The target is bacterial peptide deformylase.

Target sequence: MVSILQKDAPVLRGKAAEVPKEDIGSANLAKIIHDMSAAMADEKDAVAIAAPQIGVPLRLFVVAGKVFEKDAEKDAAETTEKKSYRDIVFINPKITRLSRKKIPMDEGCLSVRFWYGAVERAEKATVTALDETGKKFTRGASGLVAQIFQHETDHLDGVLFTDKASGLREEPPKMQEETKERA

Starting minibinder: MTPYDELAALVKRMLKEAPEEYVFAAKIGIKTIRPAVERAIEGAKEMGLSRDEALDFLMEYMKSVFPFTRDHPGLPEMRAILDRILEDYYQ

Computed backbone of the complex, before any changes:
Amino acid sequence: MVSILQKDAPVLRGKAAEVPKEDIGSANLAKIIHDMSAAMADEKDAVAIAAPQIGVPLRLFVVAGKVFEKDAEKDAAETTEKKSYRDIVFINPKITRLSRKKIPMDEGCLSVRFWYGAVERAEKATVTALDETGKKFTRGASGLVAQIFQHETDHLDGVLFTDKASGLREEPPKMQEETKERA
Amino acid sequence: MTPYDELAALVKRMLKEAPEEYVFAAKIGIKTIRPAVERAIEGAKEMGLSRDEALDFLMEYMKSVFPFTRDHPGLPEMRAILDRILEDYYQ
């Protein structure tokens, strides 16, 4: 089981390297992606993770599949569709568009345990990336997903949310029903 | 030959002795060692570190990115190279 590095780990402060196209789809990269998903799955409220957070200085992040189902009610008498709850991989991601409107969004980070704060994020963001087969895709988003794109891209450039946050506060874990999303 | 080329060459030599599990990420990291180190130096300056503190930070950064270097007898050479790189940023 791979551990998640904390804010004092220097790898979190460098610039992650792009994955060469010839390495996309390789067994080595697949193992890294698997380890990222596994580390994220061990964290109850995790919504995303960047490779530097597990000590891998490569430009990729993974978003939990559940994040893309914000429109689906939990106790829905669901219909078929059941889109797979697969985690989504963003290899060599680049934000190609940010809205001018920014809003304060509450953030936490798997690498800054128990600290939360408000960060001014663009309300909408568009990312271009490669999937695990090397196929290029573009994804526009708003709200939480746009926040995730900006937060995870910051990780790849050595930036932690605490560099940008206001109102930083420490909230130790408790047996609470409230969910606090972390990336 | 720049100090970054010397650094890359040194890490390549250390990699030849490293466990196979490090090879994939290390080869990628070596190819982009200059922008990676440049960003780490910017990070050290943003944190308000002095030159000596930045040098210590960069040494830990290199060991973090290239774990096979952690106890390698080449570390004093790595430190000297990084110190020369820092000359351009602190004086």
């Amino acid at each position: 089981m791979v551990s998640i590095l904390q804010k004092d780990a220097p790898v979190l402060r460098g610039k992650a390297a792009e994955v060469p196209k010839e390495d996309i789809g390789s067994a080595n990269l697949a193992k890294i992606i698997h380890d990222m998903s596994a580390a994220m799955a061990d964290e109850k409220d995790a919504v995303a993770i960047a490779a530097p957070q597990i000590g891998v200085p490569l430009r990729l992040f993974v978003v939990a599949g559940k994040v893309f189902e914000k429109d689906a009610e939990k106790d829905a008498a669901e219909t078929t569709e059941k889109k797979s709850y697969r985690d989504i991989v963003f290899i060599n991601p680049k934000i190609t568009r940010l809205s001018r409107k920014k809003i304060p969004m509450d953030e936490g980070c798997l690498s800054v345990r128990f600290w939360y704060g408000a960060v001014e994020r663009a309300e909408k963001a568009t990312v271009t990336a490669l999937d695990e087969t090397g196929k290029k895709f573009t994804r526009g988003a708003s709200g939480l997903v746009a926040q995730i794109f900006q937060h995870e891209t910051d990780h790849l450039d050595g930036v932690l949310f605490t560099d940008k946050a206001s109102g930083l506060r420490e909230e130790p874990p408790k047996m609470q029903e409230e969910t606090k999303e972390r990336a | 030959m720049t100090p970054y080329d010397e650094l890359a060459a040194l890490v390549k030599r250390m990699l030849k002795e490293a466990p196979e599990e490090y090879v994939f990420a290390a080869k990628i990291g070596i190819k982009t060692i200059r922008p990676a180190v440049e960003r780490a130096i910017e990070g050290a300056k943003e944190m308000g570190l002095s030159r000596d503190e930045a040098l210590d930070f960069l040494m830990e950064y290199m060991k973090s990115v290239f774990p096979f270097t952690r106890d390698h007898p080449g570390l004093p050479e790595m430190r000297a190279i990084l110190d020369r790189i820092l000359e351009d940023y602190y004086q």

All structures and binding outcomes here are computed predictions, with no measurements behind them.

## Design 1: F24P

F24P ranked higher than the start and became the incumbent. On binder helix 2, Phe24 had lain against target Asp23, Asn28, Leu29 and Ile32, whereas Pro24 touched Asn28 and Lys31. The binder shifted, bringing its Ala25 onto target Ile32 and its Ile28 from target Pro20 to Asp23 and Asn28. Binder Arg39 lost its contact with target Gly14 and its hydrogen bond to the Asp157 backbone. Removing the bulky ring may have let the helix settle better.

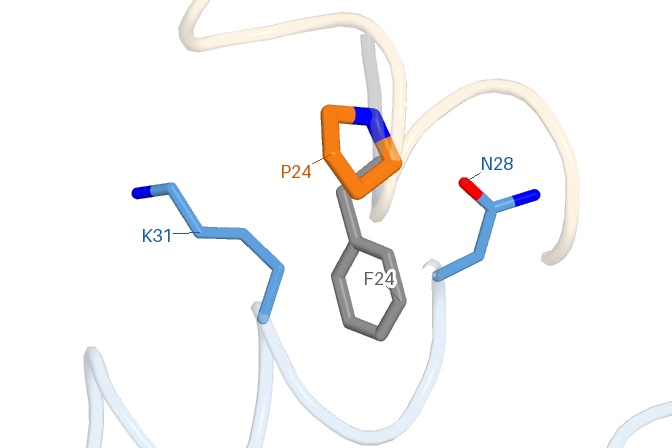
F24P near target Asn28 and Lys31, with the old binder laid onto the new pose; the old side chain is gray, the new one orange and target residues blue. Each close-up shows one of several predicted models, with close polar atoms joined by dashes; the discussion ignores those that don't recur across predictions.

## Design 2: V65L

Computed binding went down sharply with V65L. Val65, on binder helix 3, had rested against target Val11 and Pro57, and the leucine variant could not be placed reliably. This hydrophobic spot may have little room for a longer side chain.

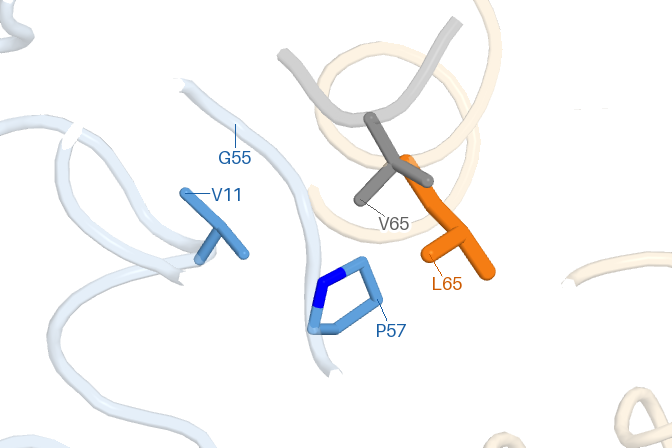
V65L beside target Val11, Gly55 and Pro57.

## Design 3: K16E

K16E ranked far lower than the incumbent. Lys16, on binder helix 1, had no persistent contact with the target, and the variant's binding mode was uncertain, so contacts do not explain the result.

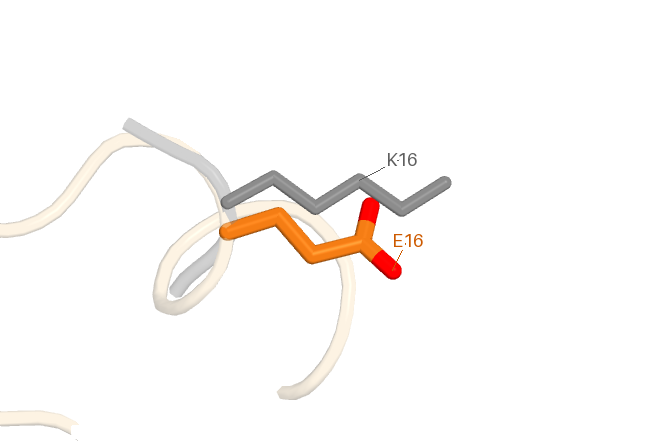
K16E laid onto the earlier design's pose, with no target residue close enough to draw.

## Design 4: K31I

K31I was predicted to be strongly deleterious. Lys31 on binder helix 2 had formed a salt bridge with target Asp23, which isoleucine cannot make. Losing that charge pairing may be why no dependable complex emerged.

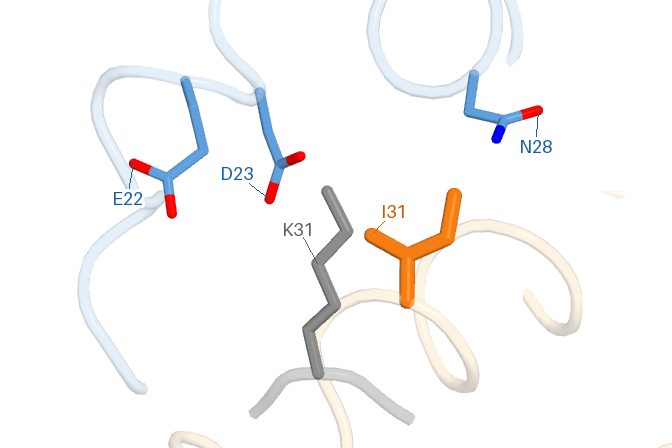
K31I near target Glu22, Asp23 and Asn28.

## Design 5: E21L

E21L was predicted to impair binding. Glu21 on binder helix 2 had no consistent partner on the target, yet leucine left the docking uncertain. The contacts offer no explanation.

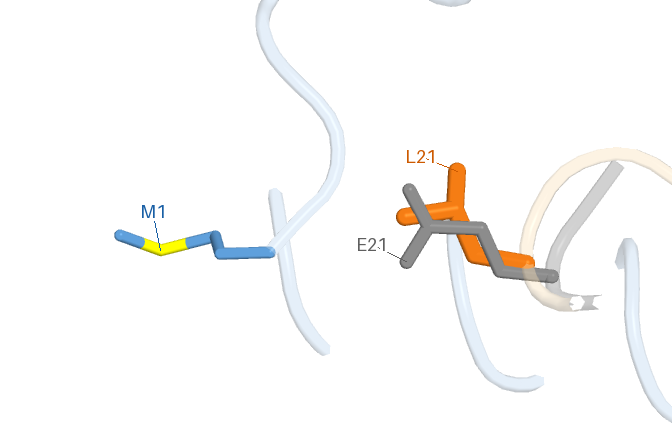
E21L with target Met1.

## Design 6: E60R

With E60R, the design ranked much lower. Glu60 on binder helix 3 had leaned on target Pro10, and the arginine variant had no well-defined position on the target. Either the added bulk or the reversed charge could be responsible.

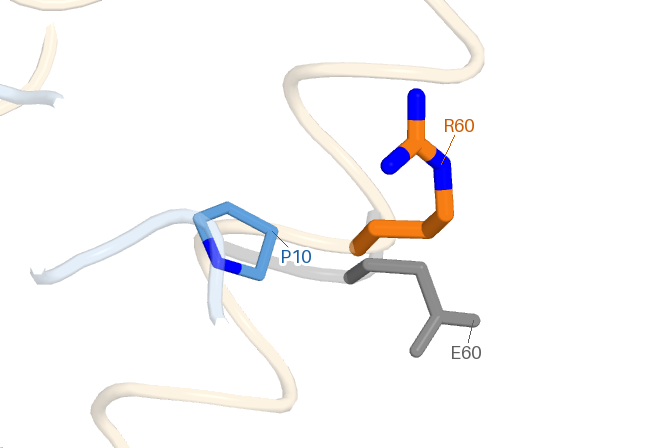
E60R beside target Pro10.

## Design 7: P24N

P24N ranked lower than the incumbent. Binder Pro24 had fitted against target Asn28 and Lys31, while asparagine gave no trustworthy arrangement. Since proline outranked both phenylalanine and asparagine, its rigid ring may matter as well as its small size.

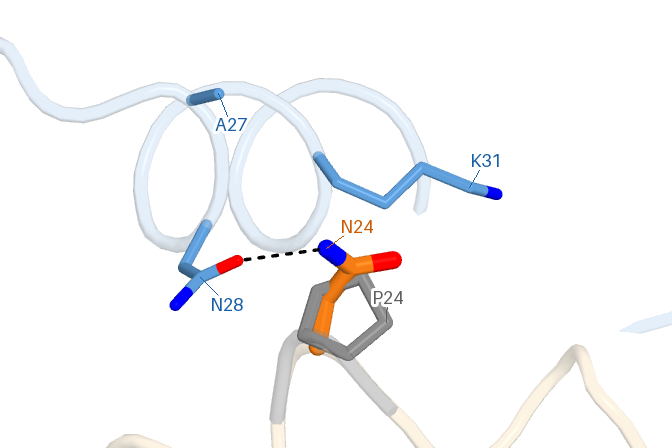
P24N near target Ala27, Asn28 and Lys31.

## Design 8: Y61I

Y61I was predicted to impair binding severely. Tyr61 on binder helix 3 had covered target Pro10 and Val11, and with isoleucine the interface was unresolved. Aromatic rings pack well against proline, and a shorter, branched side chain probably could not cover the same surface.

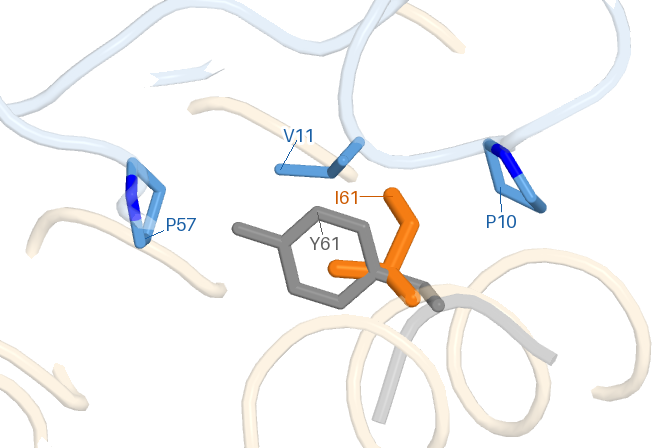
Y61I with target Pro10, Val11 and Pro57.

## Design 9: V65K

V65K sent computed binding far down. It put a long, charged side chain where binder Val65 had met the nonpolar target residues Val11 and Pro57, and no reliable placement resulted. Together with V65L, this suggests a need for a compact hydrophobic residue.

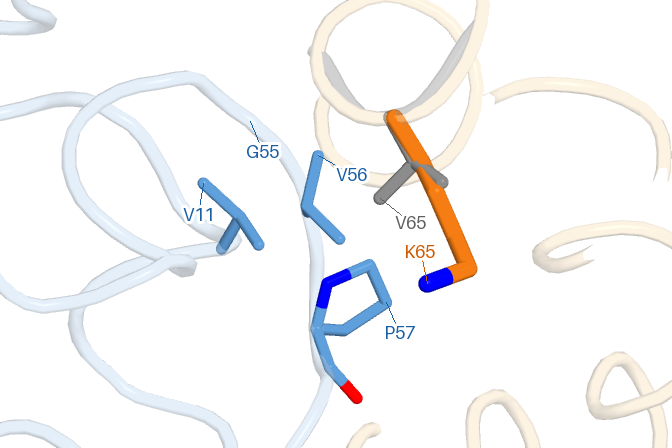
V65K laid onto the earlier design's pose, near target Val11, Gly55, Val56 and Pro57.

## Design 10: I28Q

The I28Q mutation was predicted to be highly deleterious. Ile28 on binder helix 2 had nestled among target Asp23, Asn28, Leu29 and Leu58, whereas the variant's orientation was unclear. A polar amide is probably a poor partner for those leucines.

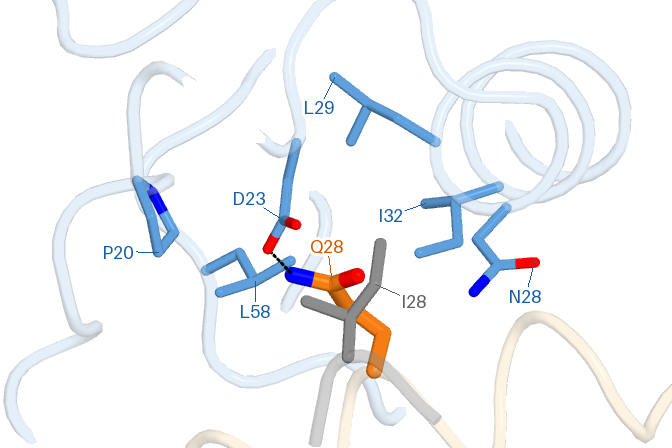
I28Q among target Pro20, Asp23, Asn28, Leu29, Ile32 and Leu58.

## Design 11: E60L

Computed binding went down with E60L. The complex was too uncertain to show whether leucine kept binder Glu60's contact with target Pro10. Both a hydrophobic and a positive replacement had now lost ground, so the acidic group may contribute something that this contact does not reveal.

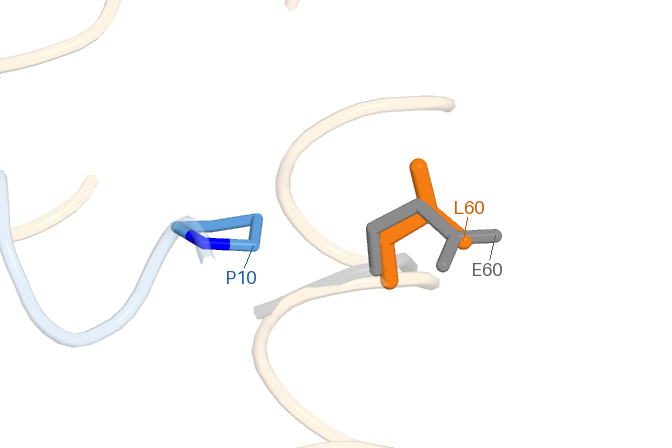
E60L next to target Pro10.

## Design 12: R39W

R39W ranked lower. Arg39 on binder helix 2 had touched target Lys15 and Ala16 and hydrogen-bonded to the Ala16 backbone, though it sat near the like charge of target Arg59. Tryptophan removed that charge but gave no convincing docking, perhaps because its large ring fits poorly against this target loop.

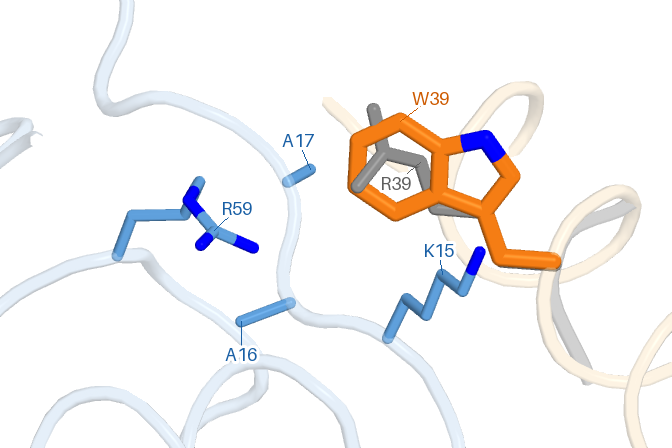
R39W near target Lys15, Ala16, Ala17 and Arg59.

## Design 13: S64Q

S64Q was predicted to improve binding greatly, and it joined F24P in the incumbent. Ser64 on binder helix 3 had touched only target Val11. Gln64 kept that contact, reached Leu5 and Ala9, and hydrogen-bonded to the Val11 backbone. Its longer, amide-tipped side chain seems well suited to a loop with accessible backbone groups. Elsewhere, binder Arg39 gained a backbone-to-backbone hydrogen bond with target Lys15, and binder Val65 lost touch with target Val11.

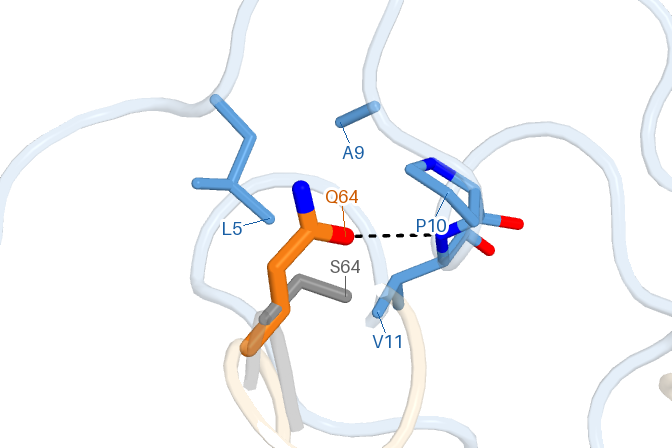
S64Q with target Leu5, Ala9, Pro10 and Val11.

## Design 14: R39G

R39G ranked far higher and was carried forward as well. Binder Gly39 gave up arginine's packing against target Lys15 and Ala17 but kept the backbone hydrogen bond with Lys15, and no longer placed a positive charge near target Arg59. Binder Ala36 now met target Pro57 and binder Glu42 met target Lys15, while binder Lys27 lost contact with target Asn28. Tryptophan had also removed the charge, so relief of repulsion alone is an unlikely explanation; shedding bulk probably helped the helix sit against the loop.

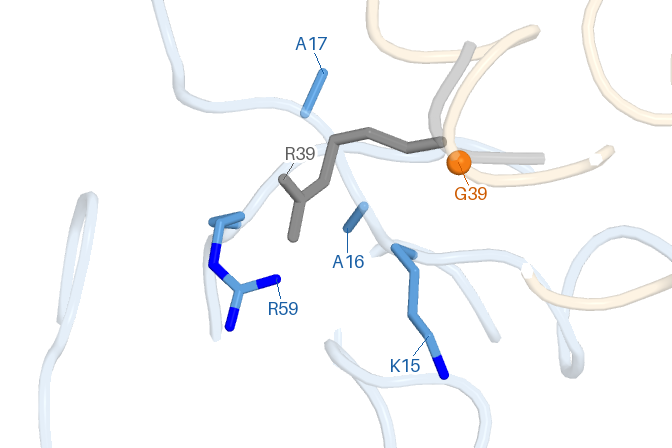
R39G near target Lys15, Ala16, Ala17 and Arg59.

## Design 15: A36G

A36G was predicted to be neutral, and the incumbent stayed. Ala36 on binder helix 2 had contacted target Pro57, whereas glycine only grazed target Ala17. The methyl group's contact apparently contributed little.

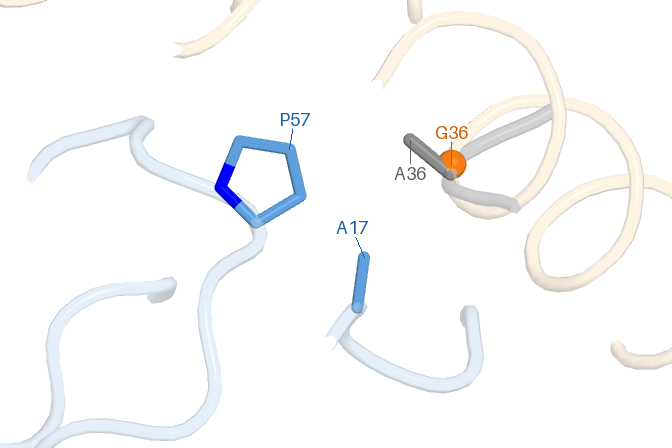
A36G with target Ala17 and Pro57.

## Design 16: F57Y

F57Y ranked about level with the incumbent and was not kept. Phe57 on binder helix 3 had lain against target Pro10 and Arg13. Tyrosine stayed on Pro10 and hydrogen-bonded to its backbone but lost Arg13, so gain and loss may have cancelled.

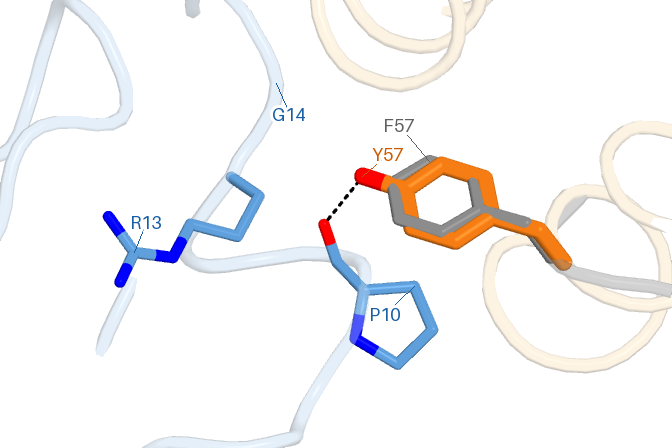
F57Y beside target Pro10, Arg13 and Gly14.

## Design 17: E42W

Computed binding was essentially unchanged by E42W, which was not adopted. On binder helix 2, Trp42 contacted target Lys15 as glutamate had. Binder Ala36 lost target Pro57, and binder Glu46 lost its salt bridge to target Lys15, possibly offsetting any benefit from the larger ring.

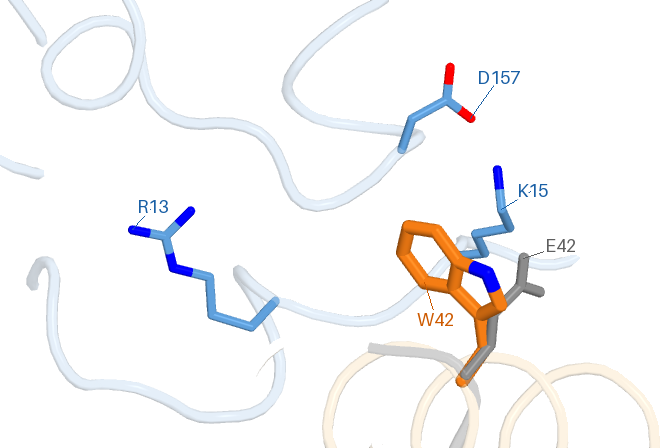
E42W near target Arg13, Lys15 and Asp157.

## What the predictions favor

The best design overall was design 14, F24P+S64Q+R39G, which ranked far higher than the start and had a confidently predicted interface.

Its sequence: MTPYDELAALVKRMLKEAPEEYVPAAKIGIKTIRPAVEGAIEGAKEMGLSRDEALDFLMEYMKQVFPFTRDHPGLPEMRAILDRILEDYYQ

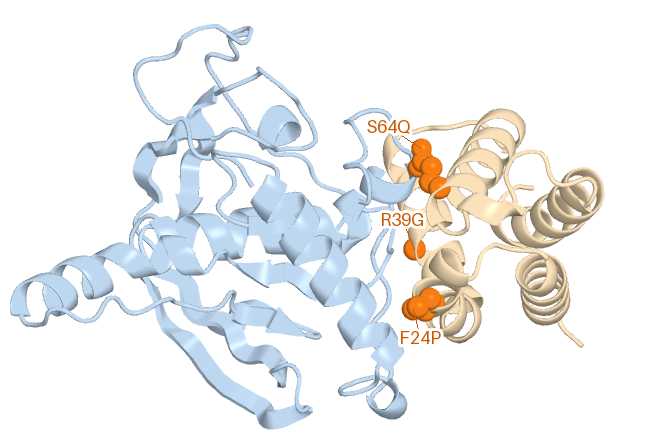
The whole final complex, with the target pale blue, the binder pale orange and side chains that differ from the start as orange spheres.

On binder helix 2, the predictions favored a compact proline at 24 against target Asn28 and Lys31, and a hydrophobic isoleucine at 28 against target Leu29 and Leu58. They also favored lysine at 31, pairing with target Glu22 and Asp23, and glycine at 39, where the backbone hydrogen-bonded to target Lys15.

On binder helix 3, they favored glutamate at 60 beside target Pro10, an aromatic tyrosine at 61 over target Pro10, Val11 and Pro57, glutamine at 64 to reach the target's Val11 backbone, and a small hydrophobic valine at 65 against target Pro57.

There was some latitude at binder positions 36 (alanine or glycine), 42 (glutamate or tryptophan) and 57 (phenylalanine or tyrosine). The predictions argued against bulk at 24 or 39, longer side chains at 65, a polar amide at 24 or 28, losing the ring at 61, and giving up the charges at 31 or 60. They also disfavored K16E and E21L, so a binder residue without steady target contacts should not be assumed free to change.